Mutating a minibinder against a bacterial HAD family hydrolase

The target was a bacterial HAD family hydrolase: MEGKVSVTRAVFFDWFNTLALFDPPREALHSQAFLESGINVPPGELKRGLLIADRGWFEENARSRVEERGPEEQLEIGIRYEETVLAGAGIKTDRETLLKVLKQMQRLYKGVTFVLFEDVLDVLKTLTQQGLILGLLTNVNEDMDAICRRLGLEPYLNFVVTSREVGADKPSSPIFLAALERAGVDASEAVHVGDQYKMDVVGARGVGISPILIDRYNLYPEVADCPRIRVLSEIEKYLYPSP

The starting minibinder was: RERTSEEYAEELDLLYDLFEEDLPDDEDFRYFVSDDDDDDRRARYRGLMRLLFYYYLGIISRYS

The two are predicted to dock like this:
């Protein structure tokens, strides 16, 4: 007779803080920029502020693209980003210092590259061996194919969909719908893993894809309306429940 | 609410100090500034804000 269990056939991943991070870590970059601007704050104290600031950045872009706004508004958004990072560490400073921070970030970024979290390659290999279709969904506007080849992801990722390709950022539906089309699966057969509640969890749920929040730094202990994992290897626990 | 002329002037001096060594060549900088005499300071301020944010946007957008 007919099957009553919907089986996961595809897994979609976000990029930053899900599969990849910076080397050196972005906490270290912002910490160094703050130090060179007169504020001594250890990188470990910046993780919560960075998450909150990311949320604000994505909300601004969802309202209208930040890169298309006037320069006064763009500058205020950038200042607010760094101000929010510091506020997460209990630190308040003045506008002059925040402008110095923005300038220092440009200089320090030159030596930065993407690297994978330790658990990524083994998990992706395992999921590939299980016959799952794996895709990368990202708002990043870089040549992700070249980056994925360099980092050894190419054998495991069946496709990459970028917001540039589809003309809209997460959490809007186009990128998720494009991923479903590329995978050739129904939304009920797909899982999306990401680290941003609004961009990844709300976005995936909005098209019927089952979300998993990956919370590598334990910044979302209160989230209870979707599976929450701390490391990528925990994903298998959630791939085979019925929808 | 709105920034005063004095506030813009003070911030313009700060931005010039920050970019002292990194100011773009004259042709690139022209795209960021206005030709109007009365608006010349404001146009330079807007140009430096665009340059500062251009570098910054390239960094933060990768956190997506």
């Amino acid at each position: 007779m007919e099957g009553k269990v919907s089986v996961t056939r595809a897994v979609f991943f976000d990029w930053f803080n899900t599969l990849a991070l910076f080397d050196p870590p972005r906490e270290a970059l912002h910490s160094q920029a703050f130090l060179e601007s007169g504020i001594n704050v250890p990188p470990g104290e910046l993780k919560r502020g960075l998450l909150i600031a990311d949320r604000g950045w994505f909300e601004e872009n969802a309202r209208s693209r930040v890169e298309e706004r006037g320069p006064e508004e763009q500058l205020e958004i950038g200042i607010r980003y760094e101000e929010t990072v510091l506020a997460g560490a209990g630190i308040k400073t003045d506008r002059e210092t925040l402008l110095k921070v923005l300038k220092q970030m440009q200089r320090l970024y030159k030596g930065v590259t993407f690297v994978l979290f330790e658990d990524v390659l083994d998990v992706l290999k395992t999921l590939t061996q299980q016959g799952l279709i794996l895709g990368l969904l990202t708002n990043v506007n870089e040549d992700m194919d070249a980056i994925c080849r360099r980092l050894g992801l190419e054998p495991y990722l069946n496709f990459v969909v970028t917001s540039r390709e589809v003309g809209a950022d997460k959490p809007s539906s186009p990128i998720f719908l494009a991923a479903l089309e590329r995978a050739g699966v129904d939304a009920s057969e797909a899982v999306h893993v990401g680290d941003q509640y609004k961009m990844d969890v709300v976005g995936a749920r909005g098209v019927g894809i089952s979300p998993i929040l990956i919370d590598r730094y334990n910044l979302y202990p209160e989230v209870a309306d979707c599976p929450r994992i701390r490391v990528l290897s925990e994903i298998e626990k959630y791939l085979y429940p019925s929808p | 609410r709105e920034r005063t002329s004095e506030e813009y002037a003070e911030e313009l001096d700060l931005l010039y100090d920050l970019f002292e060594e990194d100011l773009p060549d004259d042709e690139d900088f022209r795209y960021f500034v206005s030709d109007d005499d009365d608006d010349d300071r404001r146009a330079r301020y807007r140009g430096l804000m665009r340059l500062l944010f251009y570098y910054y946007l390239g960094i933060i957008s990768r956190y997506s």

All structures here were predicted, and every verdict on binding was computed from them rather than measured.

The first variant carried Glu11Asp in binder helix 1, where the glutamate formed a salt bridge with target Arg95 and touched Leu99. Per the model, the mutation probably enhanced recognition of the target, and this became the current lead. Asp11 kept both contacts and added target Leu75. The pose shifted, bringing binder Tyr8 onto target Glu72 and Glu76 while binder Arg46 left Glu72. The shorter acid may have let the helix settle closer.

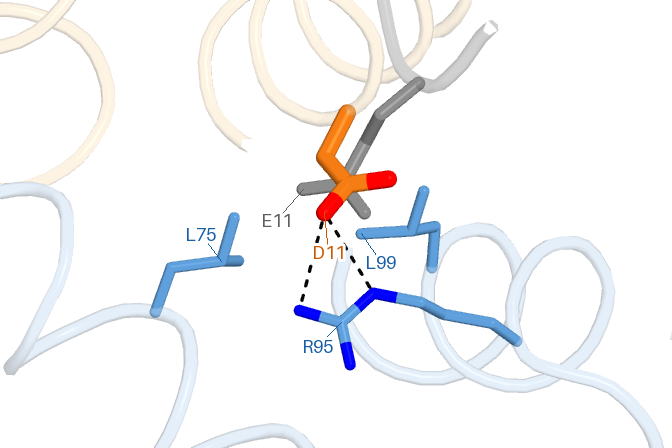
Glu11Asp, with the old side chain in gray, the new one in orange, and target Leu75, Arg95 and Leu99 in blue. Dashes in these pictures mark polar contacts in a single prediction; a bond that most other predictions lack is treated as absent in the text.

Tyr45His+Tyr55Phe changed two helix 3 tyrosines, the first resting on target Pro71 and the second on Gln106 and Lys110. With both present, the binder's hold was predicted to tighten, and they joined Asp11 in the current lead. The new rings kept the same partners, while small changes appeared elsewhere, including binder Asp28 reaching target Lys110. The contacts did not clearly explain the gain.

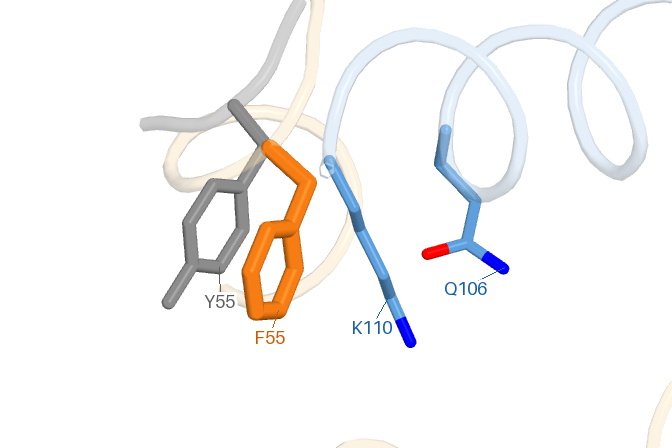
Tyr55Phe beside target Gln106 and Lys110.

Phe53His+Leu57Ile altered helix 3 where Phe53 lay against target Trp57, Val66, Glu67 and Gln74, and Leu57 against target Trp57 and Gly78. Put simply, this variant was expected to stick far less tightly than the current lead. It could not be placed reliably. A polar ring and a beta-branched neighbor may have suited the target's tryptophan surface poorly.

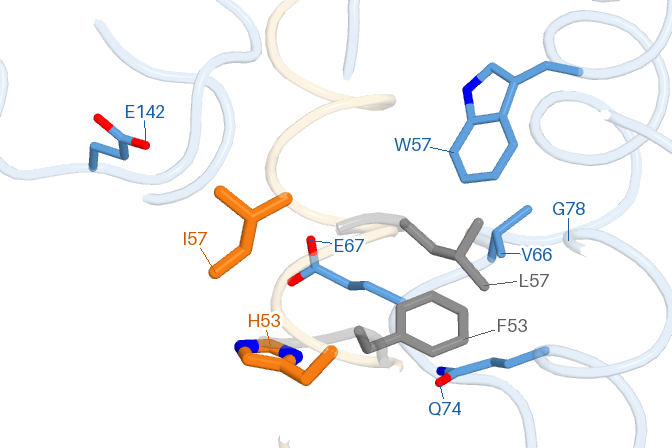
Phe53His+Leu57Ile near target Trp57, Val66, Gln74 and Gly78.

Asp11Tyr+Leu14Phe replaced the helix 1 acid paired with target Arg95 and a leucine touching target Glu96 and Leu99. For this binder, the pair greatly hindered predicted binding. No dependable pose emerged, so lost charge pairing and added bulk were only plausible causes.

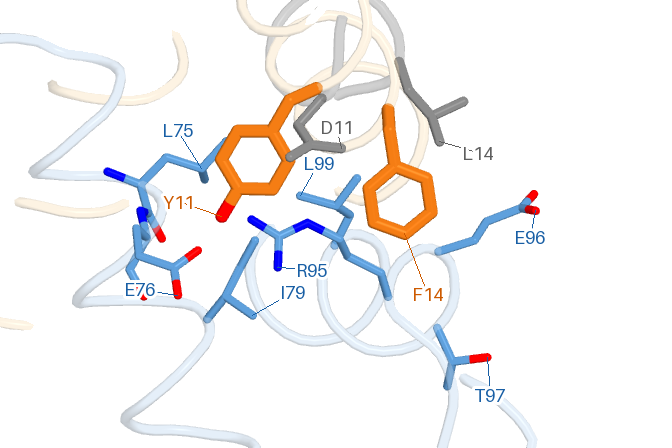
Asp11Tyr+Leu14Phe overlaid on the earlier pose, with target Arg95, Glu96 and Leu99.

In Ala9Asn+Asp26Glu+Leu57Ile+Ile60Glu, the original alanine grazed target Glu72 and the loop aspartate paired with target Lys110. Binder Leu57 and Ile60 shared target Trp57, with Ile60 also reaching target Phe58 and Tyr81. The model suggested severely impaired recognition and offered no trustworthy pose. Putting a carboxylate among aromatic rings was a likely liability, though it was not tested alone.

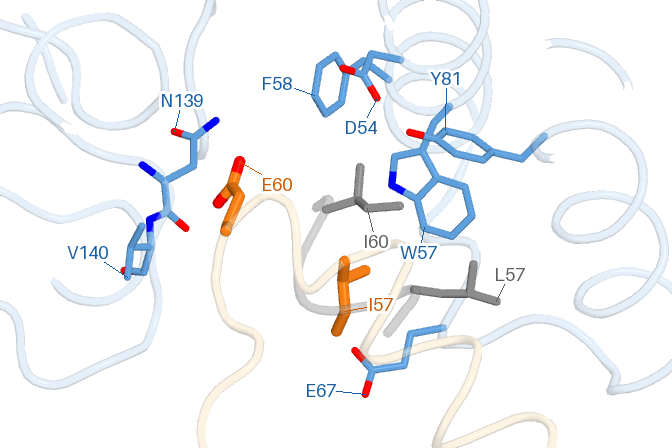
Leu57Ile+Ile60Glu overlaid on the earlier pose, with target Trp57, Phe58 and Tyr81.

Leu52Arg+Phe53Tyr changed a helix 3 leucine touching target Gln106 and the ring beside target Trp57 and Val66. With these present, the hold was predicted to loosen sharply. The binder's position was uncertain, but the added charge or hydroxyl could have been costly to bury.

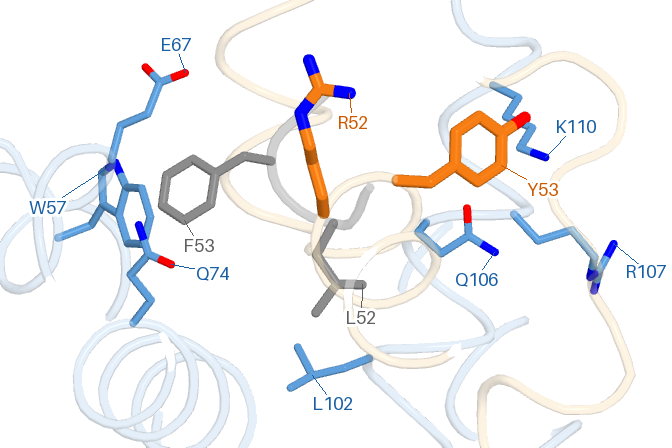
Leu52Arg+Phe53Tyr overlaid on the earlier pose, with target Trp57, Gln74 and Gln106.

Ile60Trp enlarged the helix 3 residue lying against target Trp57, Phe58 and Tyr81. In short, the modelled binder stuck much less tightly. Trp60 kept those partners and added target Phe16, Phe22 and Arg26, but binder Phe53 lost target Trp57, and helix 1 lost contacts too. The indole apparently extended its own reach at the expense of packing elsewhere.

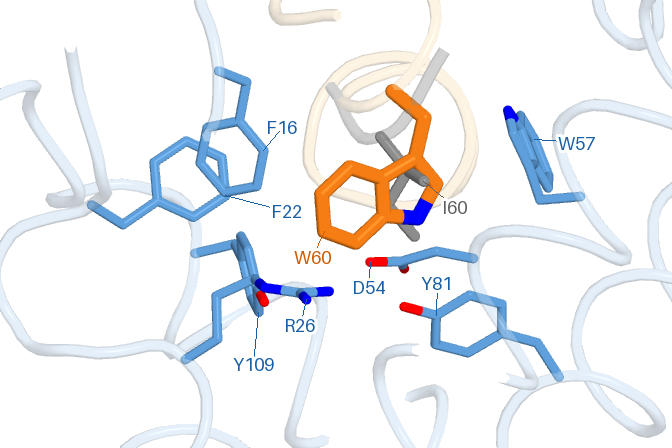
Ile60Trp among target Phe16, Phe22, Arg26, Trp57 and Tyr81.

Asp11Ser removed the helix 1 charge facing target Arg95. This single mutation strongly hindered computed binding. Ser11 made a hydrogen bond to the arginine in place of the salt bridge, and binder Asp26 and Asp28 both lost target Lys110. A small polar side chain was seemingly no substitute for an acid here.

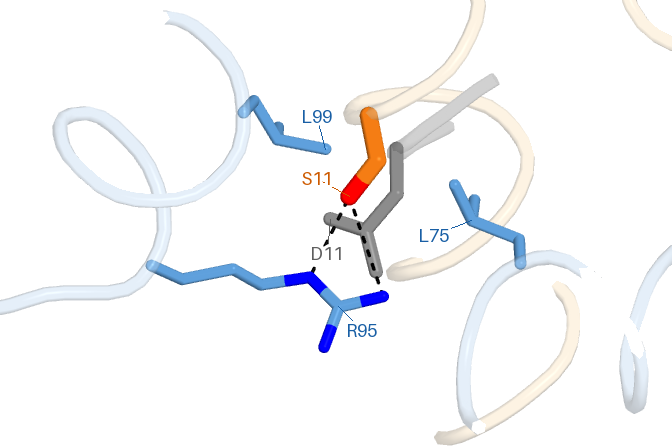
Asp11Ser with target Leu75, Arg95 and Leu99.

Leu12Glu+Leu51Phe+Tyr56Arg+Ser64Asn spanned the interface. Leu12 had touched target Pro71, Glu72 and Leu75, Leu51 target Gln106, and Ser64 target Phe58. Tyr56 had hydrogen-bonded to target Glu82 amid Leu102, Met105 and Tyr109. According to the model, recognition probably suffered badly. With no reliable pose, the likely suspects were an acid beside target Glu72 and the loss of the well-packed tyrosine.

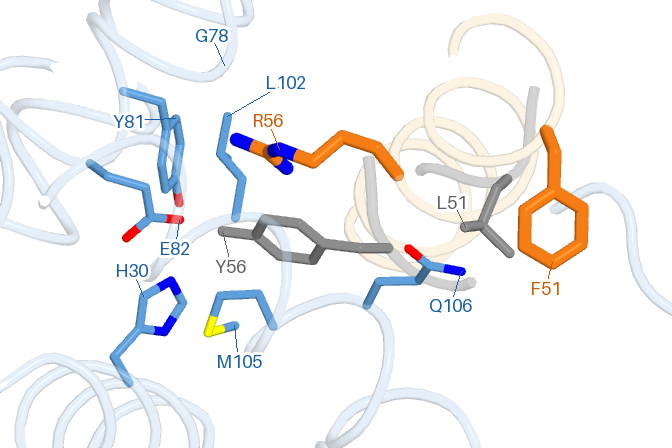
Leu51Phe+Tyr56Arg near target Glu82, Leu102, Met105 and Gln106.

Arg3Lys+Leu18Val+Phe53Leu+Leu57Phe changed a loop arginine near target Arg95, a helix 1 leucine on target Leu99, Lys100 and Lys103, and two neighbors of target Trp57. Given these mutations, the hold was expected to weaken greatly. In a shifted pose, Lys3 paired with target Glu76 and Val18 kept the leucine's partners. Leu53 moved to target Pro71, Gln74 and Leu75, while Phe57 covered target Trp57 and Val66. The relocated ring may not have made up for the original one.

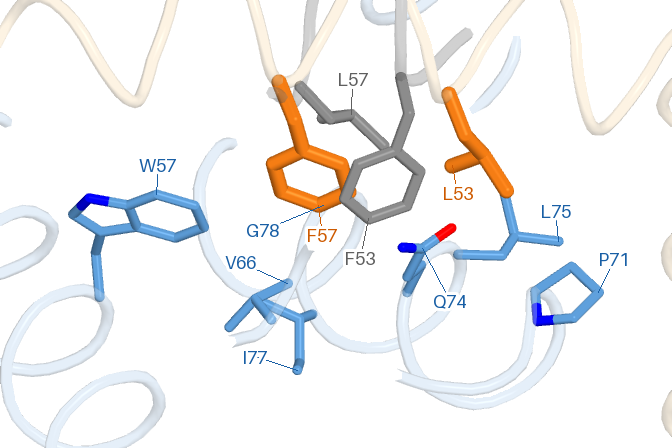
Phe53Leu+Leu57Phe with target Trp57, Val66, Pro71 and Gln74, the old binder overlaid on the new pose.

Arg42Asn+Phe53Leu replaced the same ring along with a helix 3 arginine that touched target Pro71 and paired with Glu72. Simply put, the binder was predicted to stick less tightly. The pose shifted, Asn42 found no lasting partner, and Leu53 again sat away from target Trp57. Either loss could have been responsible.

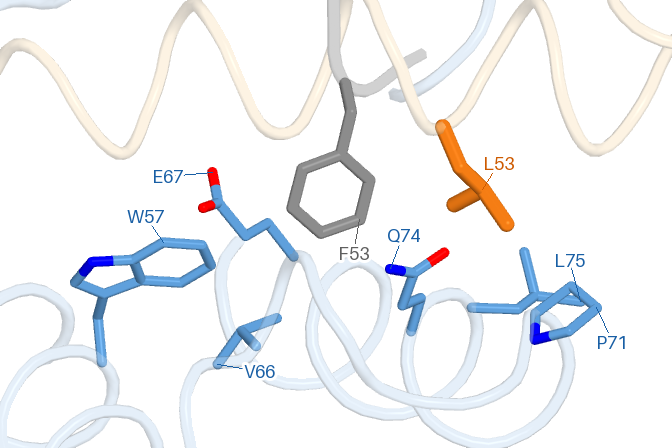
Phe53Leu with target Trp57, Val66, Pro71 and Leu75.

Phe19Tyr+Phe55Trp enlarged a helix 1 ring on target Lys103 and Gln106 and a helix 3 ring on target Gln106 and Lys110. The pair was a major hindrance to modelled binding. Tyr19 gained a hydrogen bond to target Gln106, but Trp55 lost that residue and binder Asp28 left target Lys110. These modest changes hardly explained so large a drop.

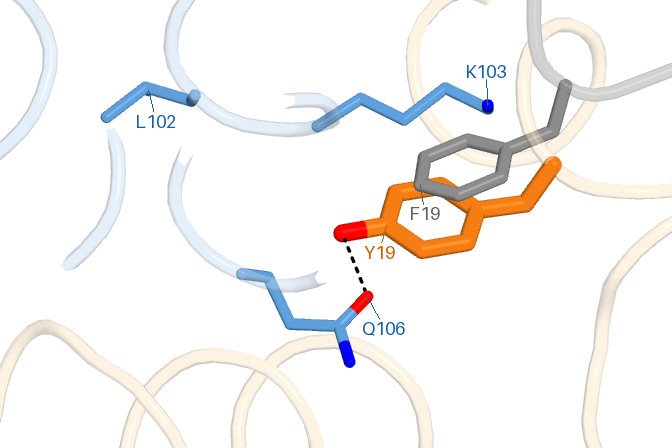
Phe19Tyr beside target Leu102, Lys103 and Gln106.

Leu14Phe+Leu18Tyr+Phe19Trp+Ser61Ile altered the helix 1 face running from target Glu96 to Gln106, plus a helix 3 serine hydrogen-bonded to target Trp57. Per the model, the set probably impaired recognition severely. The larger rings kept most contacts, and Tyr18 hydrogen-bonded to target Gln104. Ile61 traded the serine's bond for packing on target Trp57, Phe58 and Asn61. However, binder Leu57 lost target Trp57 and binder Tyr63 lost target Phe16, suggesting that added bulk unsettled helix 3.

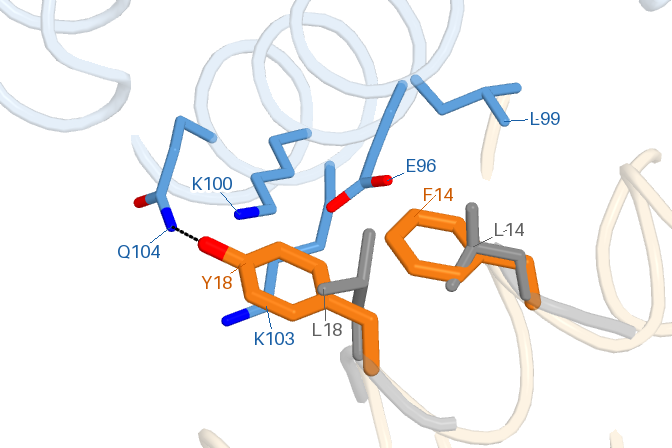
Leu14Phe+Leu18Tyr along target Glu96, Leu99, Lys100, Lys103 and Gln104.

Arg42Tyr+Leu57Val replaced the arginine paired with target Glu72 and the leucine on target Trp57 and Gly78. With both in place, the predicted hold loosened greatly. Tyr42 made no persistent contact, while Val57 met target Trp57, Val66, Glu67 and Gln74. The pose shifted, and binder Leu12 and Leu18 lost hydrophobic contacts, which may have compounded the missing salt bridge.

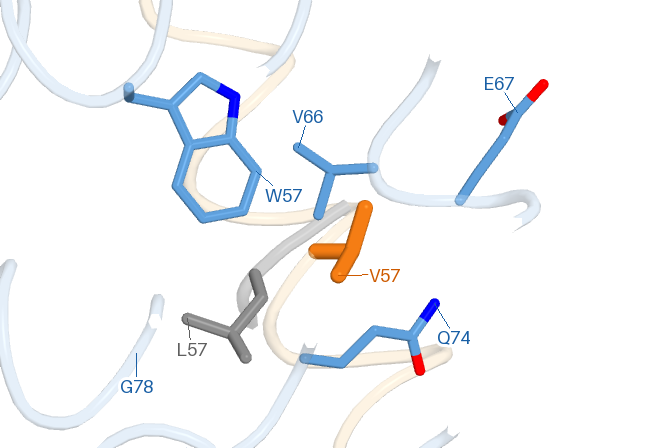
Leu57Val with target Trp57, Val66, Glu67, Gln74 and Gly78.

Asp11Trp+Asp22Glu changed the helix 1 acids paired with target Arg95 and Lys103, respectively. In brief, this binder was expected to stick far less tightly, and no convincing pose was found. That fitted a need for an acid at binder position 11, although Glu22 may have contributed.

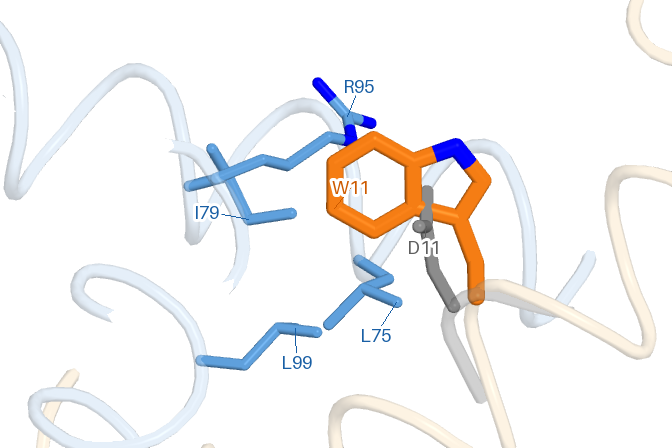
Asp11Trp overlaid on the earlier pose, with target Leu75, Ile79, Arg95 and Leu99.

Leu12Val+Leu15Glu+Phe53Trp+Ile60Glu involved a helix 1 leucine on target Pro71, Glu72 and Leu75, another brushing target Leu75, Leu99 and Lys103, and two helix 3 partners of target Trp57. The combination heavily hindered predicted binding and left the binder's placement unresolved. New acids on a hydrophobic face were a plausible cause, as was crowding by the larger ring.

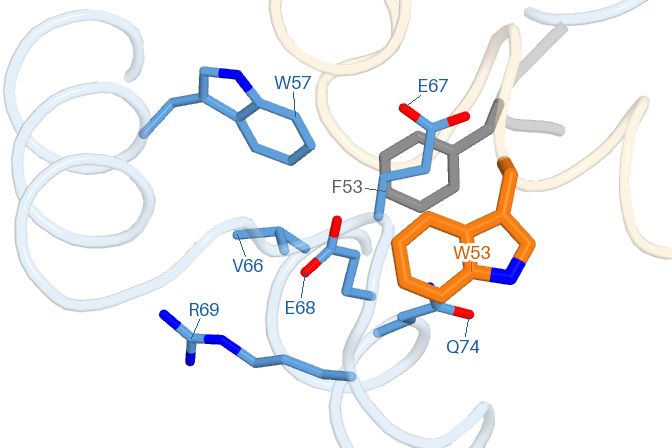
Phe53Trp overlaid on the earlier pose, with target Trp57, Val66, Glu67 and Gln74.

Leu18Ile+Ser61Glu+Arg62Phe+Tyr63Arg changed a leucine on target Leu99, Lys100 and Lys103 and reworked the binder's C-terminal end. There, Ser61 had hydrogen-bonded to target Trp57, Arg62 had paired with target Glu142, and Tyr63 had nestled among target Phe16, Phe22, Phe114 and Val140. The model indicated much poorer recognition, without a credible pose. Exchanging the charged and aromatic positions probably mismatched both with their surroundings.

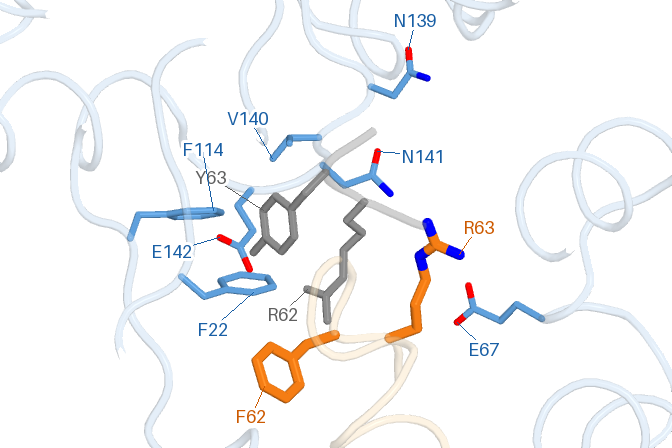
Arg62Phe+Tyr63Arg overlaid on the earlier pose, with target Phe22, Phe114, Val140 and Glu142.

In Leu23Phe+Leu51Phe+Tyr54Ala+Ile59Trp, neither loop Leu23 nor helix 3 Tyr54 had a stable target partner, whereas Leu51 touched target Gln106 and Ile59 touched target Phe22 and Tyr109. With these mutations present, the hold was predicted to tighten, and the variant became the current lead. Trp59 spread across target Phe16, Phe22, Tyr109, Val112, Phe114 and Val140. Phe23 reached target Lys103 and Arg107, Phe51 added a backbone hydrogen bond with target Gln106, and Ala54 stayed out of contact. Better filling of the hydrophobic pocket was an attractive explanation, but no mutation was isolated.

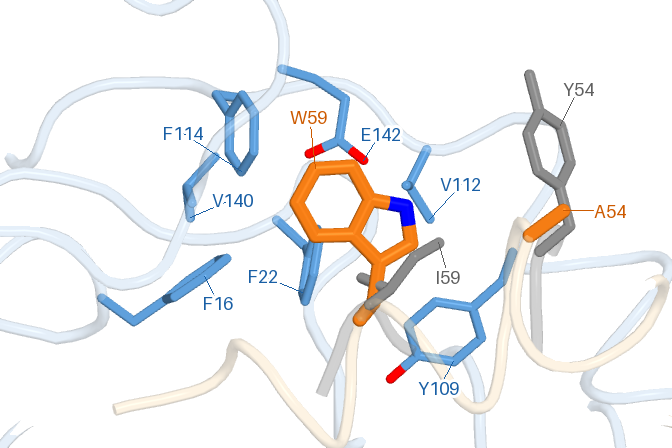
Tyr54Ala+Ile59Trp with target Phe16, Phe22, Tyr109, Val112, Phe114 and Val140.

That variant was the best overall, with predicted binding far better than the starting design's. It carried Glu11Asp+Leu23Phe+Tyr45His+Leu51Phe+Tyr54Ala+Tyr55Phe+Ile59Trp.

Its sequence was: RERTSEEYAEDLDLLYDLFEEDFPDDEDFRYFVSDDDDDDRRARHRGLMRFLFAFYLGWISRYS

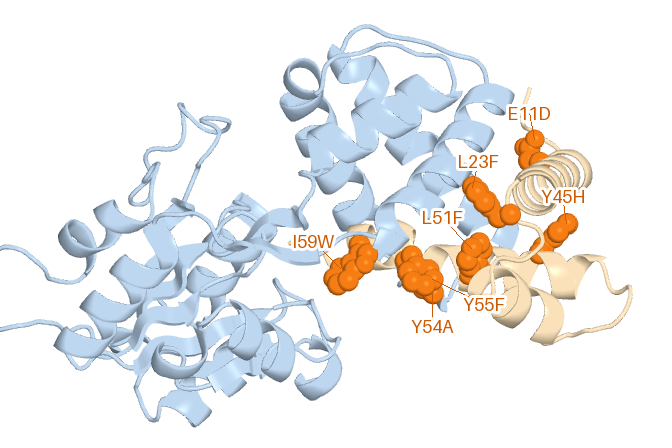
The final complex, with the target in pale blue, the binder in pale orange, and side chains differing from the start as orange spheres.

The predictions favored a hydrophobic binder face bordered by matched charges. Along helix 1 and the stretch after it, that meant a short acid at position 11 for target Arg95, leucines at 12, 14 and 18, phenylalanines at 19 and 23 against target Lys103, and acids facing target Lys103 and Lys110. On helix 3, they favored Phe53, Leu57 and Ile60 around target Trp57, Phe55 against target Gln106 and Lys110, and Tyr56 bonded to target Glu82. The best design also placed Trp59 and Tyr63 against target Phe16 and Phe22, with binder Arg62 paired to target Glu142.

The clearest things to avoid, each tested alone, were trading the acid at binder position 11 for serine and putting tryptophan at 60. Combined mutations also argued against replacing binder Phe53 or Leu57, adding charge to the hydrophobic face, and enlarging the side chains along helix 1. Extra contacts did not improve predicted binding in variants that pulled helix 3 residues off target Trp57.